Scientist: The target is a YdhG-like domain-containing protein from Hyphomonadaceae.

Target sequence: MTVVEPVANVSQSRVERYISTLDDPQRKAESEALLALFARVTDLPAMIWGTHKVGYGRYAYTMDGGRSSEFMIAGFEPAKKHVIVYLSPDFEEFTAPLEILGKHEKGKSCIFIKALKDVNLAALEEMVRLGMASTEKNYKTSES

Starting minibinder: SLSEELEAYIELARAFNSDDPEEFERVLNEFWQAAEELYDIVDDEGTPEDFDLLWEFERAVFFLEIEYAKLLQ

Predicted complex (target, then binder):
Amino acid sequence: MTVVEPVANVSQSRVERYISTLDDPQRKAESEALLALFARVTDLPAMIWGTHKVGYGRYAYTMDGGRSSEFMIAGFEPAKKHVIVYLSPDFEEFTAPLEILGKHEKGKSCIFIKALKDVNLAALEEMVRLGMASTEKNYKTSES
Amino acid sequence: SLSEELEAYIELARAFNSDDPEEFERVLNEFWQAAEELYDIVDDEGTPEDFDLLWEFERAVFFLEIEYAKLLQ
Repeated sequence: MTVVEPVANVSQSRVERYISTLDDPQRKAESEALLALFARVTDLPAMIWGTHKVGYGRYAYTMDGGRSSEFMIAGFEPAKKHVIVYLSPDFEEFTAPLEILGKHEKGKSCIFIKALKDVNLAALEEMVRLGMASTEKNYKTSES
Repeated sequence: SLSEELEAYIELARAFNSDDPEEFERVLNEFWQAAEELYDIVDDEGTPEDFDLLWEFERAVFFLEIEYAKLLQ
């Protein structure tokens, strides 16, 4: 047993518990919408990654010195000022959907959205789909 | 500054190694506590760059989780 796979029911209950702790009703509703979006697009279970991230998929990468590691492919973080969407380890490749996404700020690995109502959800779905496909092509991946 | 503090933690996490399970566990716990404290600051006043750096720090600590699991085998 060399790979720990999260039990979908356990991972889902931890994610649901985390979302239930959010004080802001807007952020909570947006998180529920993103849970549905990622489930629809990826067909993967959600998991808690790090301290405050809901993640989907797992990819392997090599650190300096030849050691390997893993992390989530994509996901979201319901932060105070934004909901943050993480799209791919190689996110910088997603120019076209960004042009029609709507109001956002761009980070190196993510996008910052103040309100989901102000973005083109079809564009966001396409970005998630492209990020998943690109990561599967470029990295060794697993579902969870 | 916040970004300088985040970069320092990234360097510390990337440089850390130990073959002592008790030390490894202790340092891992310290890194996760730091990540939680940094998240509170970044969430309150951070720039997009600060979130990118926190992301890098969390990835470095998760690598250490994998190494710790190997050490216990």

Colleague: All the structures and outcomes here are computed predictions, untested by experiment.

Scientist: Does F51N make the binder stick better to the target?

Colleague: No, predicted binding gets worse. Phe51, on binder helix 3, rests against the target's Ala79, Ile84 and Phe112. Asparagine keeps only Phe112 of these and hydrogen-bonds to target Tyr86, while binder Glu36 gains a bond to target His52. The polar gains apparently cannot repay the lost hydrophobic packing, so the starting design remains the running best.

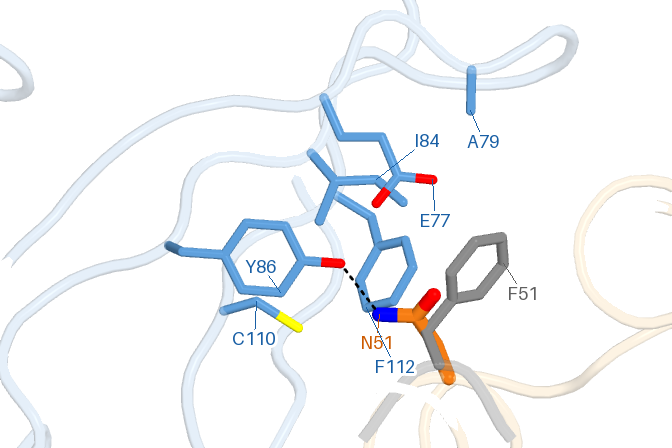
F51N beside target Ala79, Ile84, Tyr86 and Phe112, with the old side chain gray, the new one orange and target residues blue. In every panel, a dashed line is a polar contact in that particular model; the discussion ignores those that don't recur across predictions.

Scientist: Does E58R tend to improve or spoil binding?

Colleague: It is predicted to spoil it badly. Glu58, on binder helix 3, hydrogen-bonds to target Thr51 and forms a salt bridge with target Lys53. Arginine would bring a positive charge toward that lysine, but the mutant cannot be placed reliably on the target, so its contacts are unknown.

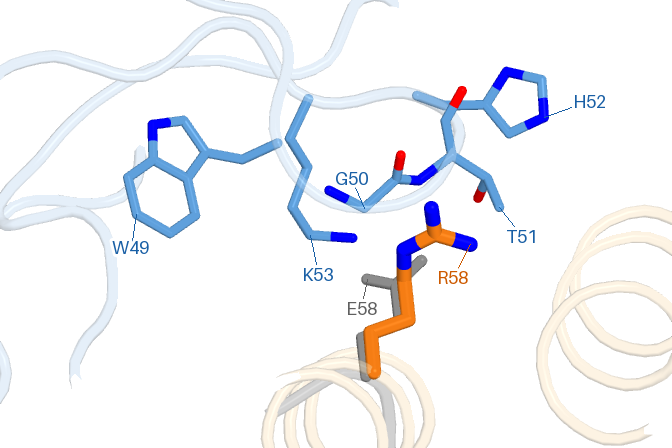
E58R laid onto the earlier design's pose, near target Thr51, His52 and Lys53.

Scientist: Would swapping the running best for the F63V mutant improve our hit?

Colleague: Yes, a predicted improvement, and F63V is carried forward. On helix 3, valine keeps the phenylalanine's contacts with target Met63, Arg67 and Ser69 but gives up Ser68. Binder Trp55 also loses target Phe71, and binder Arg59 loses target Tyr59 and Tyr61. A compact side chain may fit more easily here, though these losses do not explain the gain.

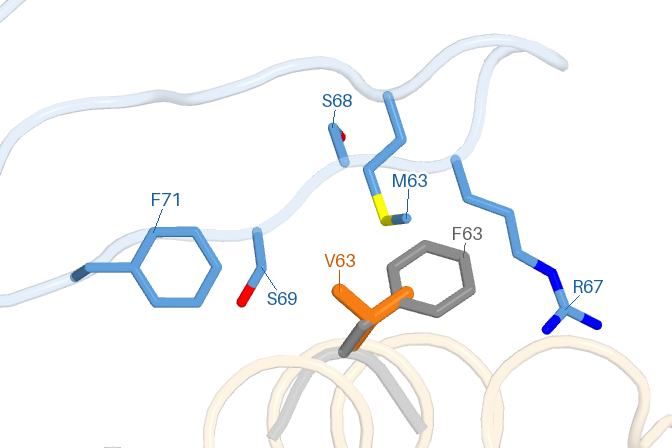
F63V with target Met63, Arg67, Ser68 and Ser69.

Scientist: Do R14E and L64K together help or hurt?

Colleague: Neither, in the predictions, so the running best stays. Binder Arg14 on helix 1 and Leu64 on helix 3 only graze target Arg67. Glu14 has no lasting contact, and Lys64 puts a like charge near that arginine. Binder Val63 and Glu67 also lose some packing, all at little apparent cost.

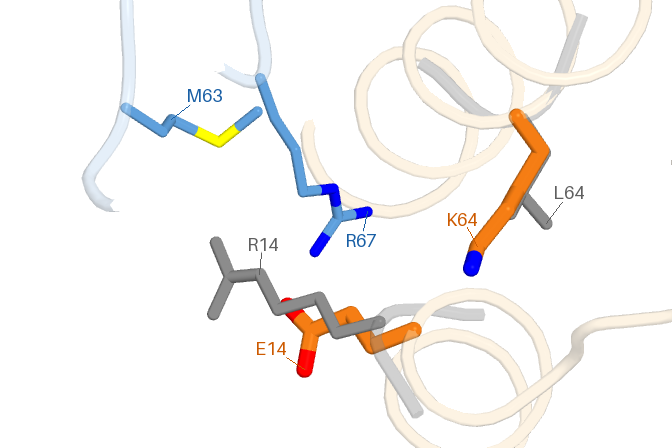
R14E and L64K with target Met63 and Arg67.

Scientist: Does F62I make the binder hold on better?

Colleague: Yes, it improves modelled binding and joins F63V in the running best. Phe62, on binder helix 3, touches target Val7, Trp49, Gly50 and Phe71. Isoleucine keeps the aromatic partners, Trp49 and Phe71, while binder Trp32 gains contact with target Thr51 and binder Glu58 with target Gly50. The smaller hydrophobic residue may let its neighbours settle against that loop.

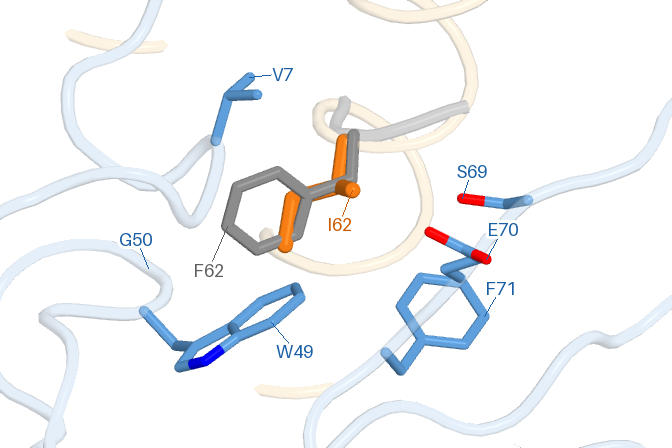
F62I among target Val7, Trp49, Gly50 and Phe71.

Scientist: Does combining N29I with I62R improve or spoil binding?

Colleague: It is expected to spoil it severely. Binder Asn29, on helix 2, only brushes the target's N-terminus, and Ile29 has no stable partner. Arg62 keeps target Phe71 but loses Trp49, and binder Trp32 and Glu58 lose packing on the neighbouring loop, despite some new contacts elsewhere. A charge in an aromatic patch is the likelier cause, although this mutant does not separate the substitutions.

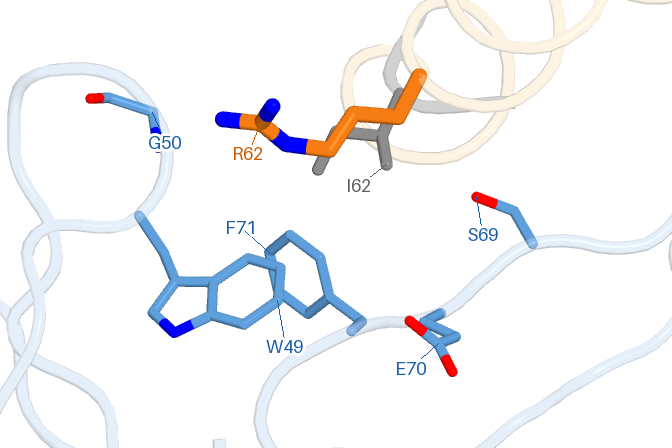
I62R near target Trp49, Gly50 and Phe71.

Scientist: Would the W32I mutant be an advance on the running best?

Colleague: No, a predicted setback. Trp32, on binder helix 2, lies against target Gly50 and Thr51, whereas isoleucine makes no persistent contact. Glycine leaves the backbone accessible to a broad, flat ring, and isoleucine probably lacks the reach to cover it.

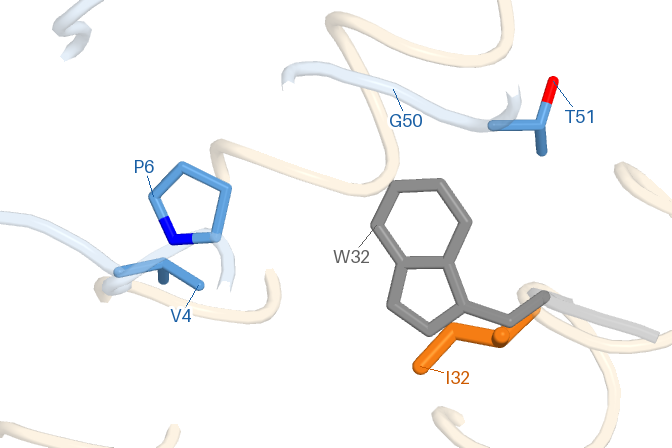
W32I with target Val4, Pro6, Gly50 and Thr51.

Scientist: Does D52Y with Y68M help or hurt?

Colleague: Neither, as modelled. Asp52, on binder helix 3, sits against target Gly107 and Lys108 and hydrogen-bonds to the backbone of Lys108 and Ser109. Tyrosine retains only packing on Lys108, while binder Phe51 picks up target Glu77. Binder position 68 stays off the target either way. Those backbone bonds seem dispensable or compensated, and the running best is unchanged.

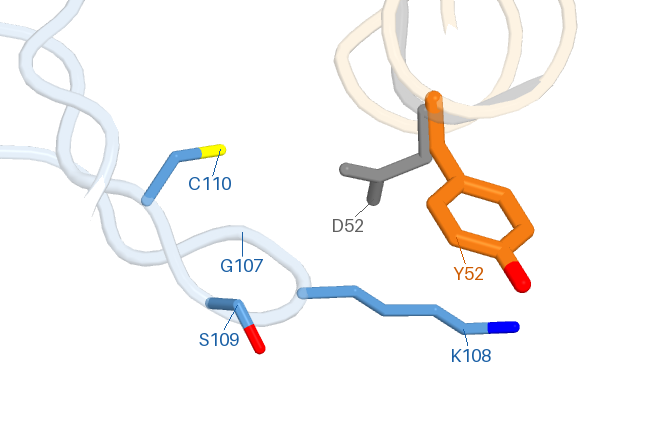
D52Y beside target Gly107, Lys108 and Ser109.

Scientist: Does E58K make the binder stick better?

Colleague: No, computed binding is far worse. In the running best, Glu58 bonds to both the backbone and side chain of target Thr51 and pairs with target Lys53. Lysine instead hydrogen-bonds to target His52 and the Gly50 backbone, with its charge close to Lys53. Binder Trp32 and Glu36 also lose Thr51. Losing the acid's network probably matters, with repulsion adding to the harm.

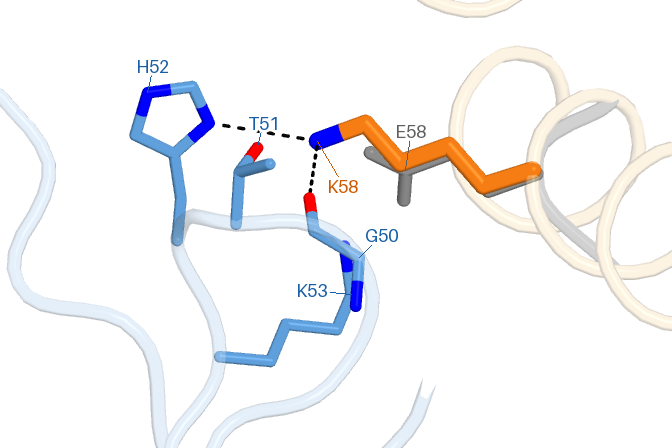
E58K with target Gly50, Thr51, His52 and Lys53.

Scientist: Does E25L tend to improve or spoil binding?

Colleague: It seems to do neither in the predictions. Glu25, on binder helix 2, hardly reaches target Met1, and leucine finds no regular partner. The position is probably too peripheral for this change to matter.

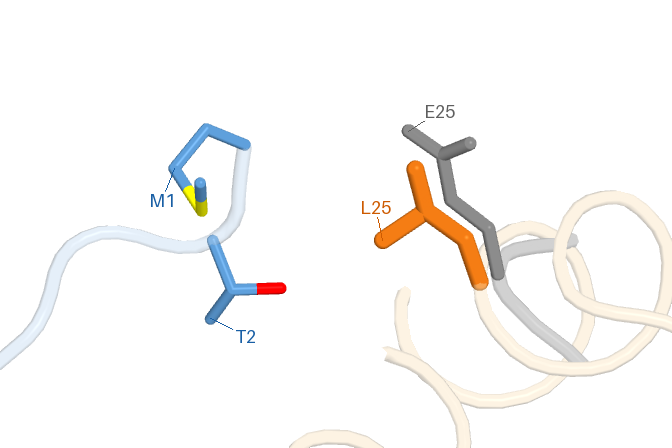
E25L with target Met1 and Thr2.

Scientist: Would moving to the mutant with W32N and E36N improve our hit?

Colleague: No, it is a modelled setback. On binder helix 2, Asn32 loses the tryptophan's contacts with target Gly50 and Thr51. Asn36 hydrogen-bonds to Thr51, where the glutamate simply packed, but binder Glu58 loses its hold on both Gly50 and Thr51. The result agrees with W32I, though the share due to E36N is unknown.

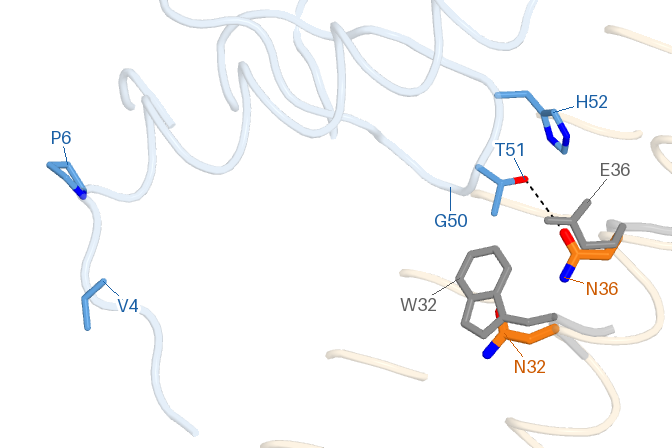
W32N and E36N near target Gly50, Thr51 and His52.

Scientist: Does pairing R14E with N29E help or hurt?

Colleague: Neither, by prediction. Binder position 14 only skims target Arg67 with either charge, and Glu29 loses the asparagine's faint contact with target Met1 and Thr2. Both positions appear to lie at the margin of the interface.

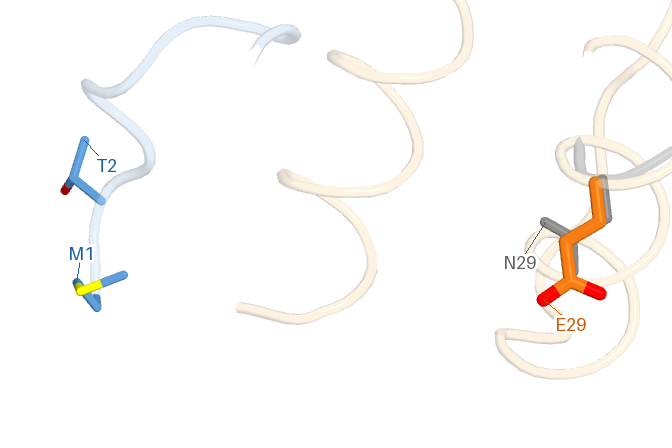
N29E with target Met1 and Thr2.

Scientist: Does E58S give the binder a better grip?

Colleague: No, predicted binding is much worse. Serine keeps none of the glutamate's contacts with target Gly50, Thr51 and Lys53, and binder Trp32 loses Thr51. New hydrogen bonds from binder Glu36 to target Thr51 and His52 do not rescue it. Serine is neutral, so repulsion alone cannot explain the results at position 58. The common thread is losing glutamate's reach and negative charge.

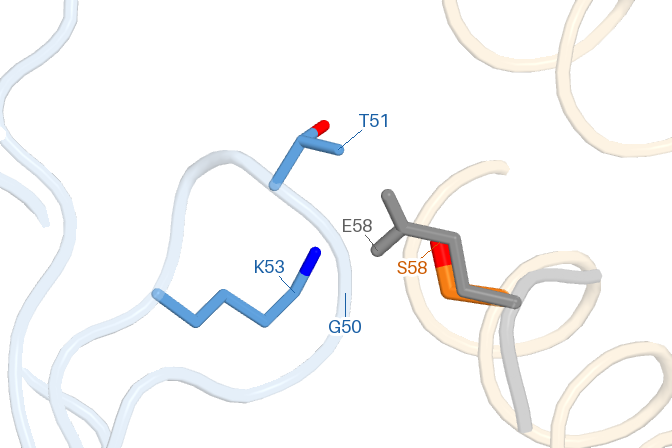
E58S with target Gly50, Thr51 and Lys53.

Scientist: Is P48K likely to improve or spoil binding?

Colleague: It is predicted to do neither. Pro48, on binder helix 3, touches target Phe112. Lysine preserves that contact and adds packing and a salt bridge with target Glu105. Exposed salt bridges often gain little over contact with water, which may be the case here, and Pro48 stays.

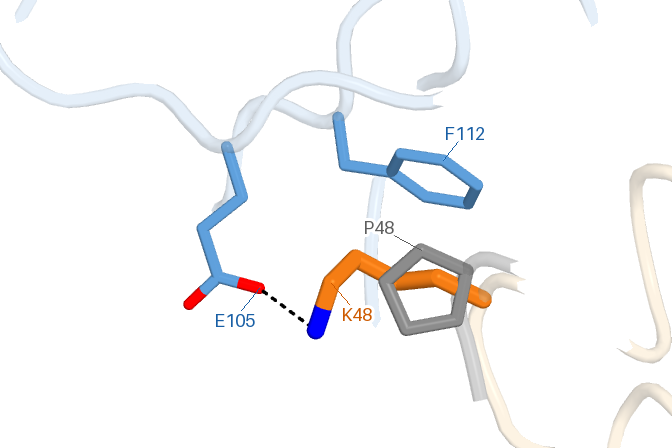
P48K beside target Glu105 and Phe112.

Scientist: Would replacing the running best with the F51L mutant be an improvement?

Colleague: No, the prediction is a step back. Leucine still meets target Ile84 and Phe112 but no longer reaches Ala79. Together with F51N, this suggests that hydrophobicity alone is insufficient and that the patch prefers the span of an aromatic ring.

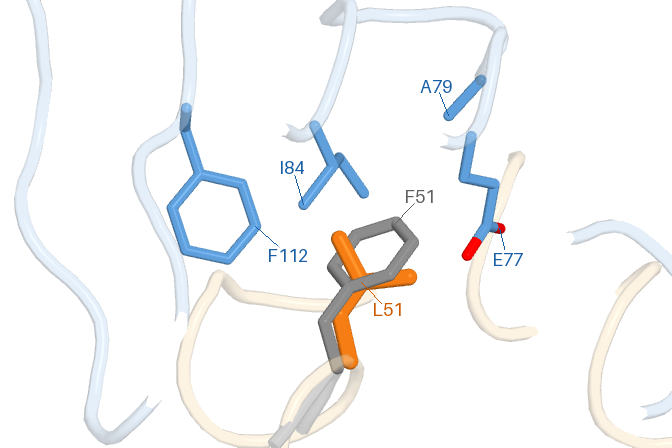
F51L among target Ala79, Ile84 and Phe112.

Scientist: Do L54F and W55T together help or hurt?

Colleague: They help predicted binding, and both enter the running best. On binder helix 3, Trp55 lies against target Lys53, Met72 and Tyr86. Threonine packs against Lys53 and Phe71 and hydrogen-bonds to that lysine. Binder Leu54 has no lasting contact, and Phe54 only brushes target Thr51 and Lys53. Meanwhile, binder Tyr39 gains a hydrogen bond to target Glu77, and binder Arg59 bonds to target Tyr59 and Tyr61. Removing the bulky ring may allow a closer fit, but neither substitution can be credited alone.

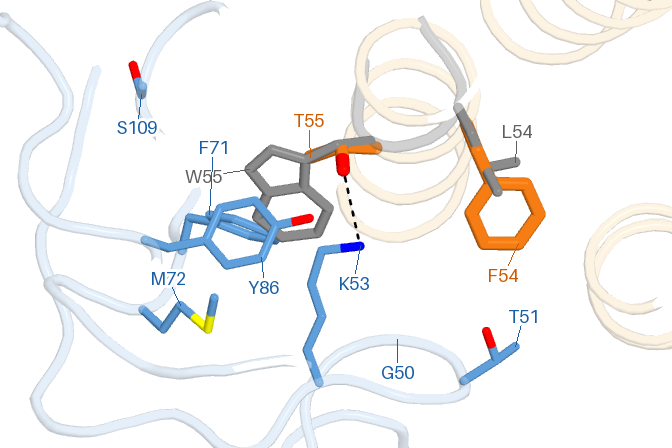
L54F and W55T with target Thr51, Lys53, Phe71, Met72 and Tyr86.

Scientist: Does E45Y make the binder stick better?

Colleague: No, modelled binding stays roughly where it was. At this position on binder helix 2, glutamate and tyrosine both make only glancing contact with target Lys81, so neither the charge nor the ring appears to add much.

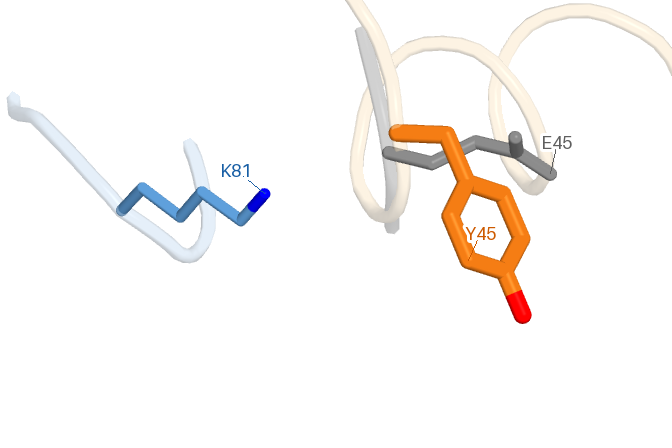
E45Y near target Lys81.

Scientist: Does N29L with D43M tend to improve or spoil binding?

Colleague: It is predicted to spoil it greatly. Both are on binder helix 2, where position 29 has no stable target contact before or after. Methionine keeps Asp43's packing against target Ala79 and Lys80 but loses the hydrogen bond to the Lys80 backbone. Losing that bond, and an acid beside a lysine-bearing loop, is the more plausible cause, although D43M is not examined alone.

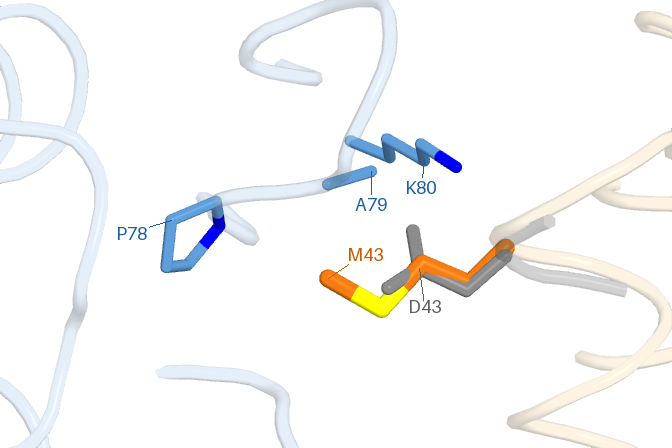
D43M beside target Pro78, Ala79 and Lys80.

Scientist: Which design comes out best overall?

Colleague: The one carrying L54F, W55T, F62I and F63V. It is predicted to bind far better than the start, and its interface is modelled with confidence.

Final sequence: SLSEELEAYIELARAFNSDDPEEFERVLNEFWQAAEELYDIVDDEGTPEDFDLFTEFERAVIVLEIEYAKLLQ

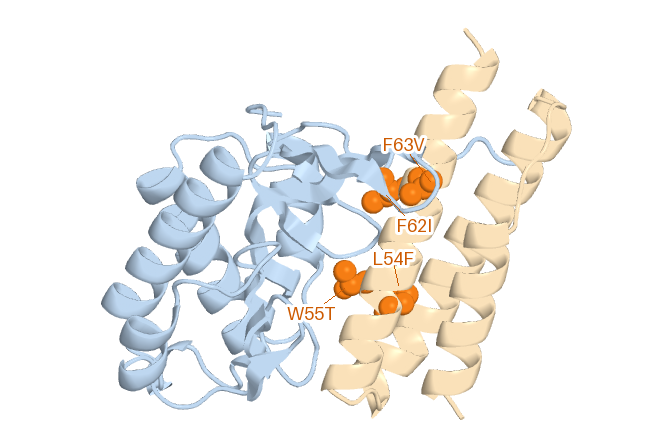
The whole final complex, with the target pale blue, the binder pale orange and the side chains that differ from the start as orange spheres.

Scientist: What does this target want from a binder?

Colleague: The predictions most clearly favor glutamate at binder position 58, linking target Thr51 and Lys53. They also favor broad aromatic side chains, with binder Phe51 across target Ala79, Ile84 and Phe112, and binder Trp32 over target Gly50 and Thr51. Aspartate at 43, bonded to the target's Lys80 backbone, looks worth keeping, though that evidence comes from a paired substitution.

Elsewhere on helix 3, they favor compact, branched residues: isoleucine at 62 against target Trp49 and Phe71, valine at 63 against target Met63 and Arg67, and threonine at 55 by target Lys53 when accompanied by binder Phe54. The changes at binder positions 14, 25, 45, 48, 52, 64 and 68, some made in pairs, offer no clear gain. The predictions argue against a basic or short side chain at 58 and against giving up the rings at 32 and 51, and probably also against arginine at 62 or losing the acid at 43.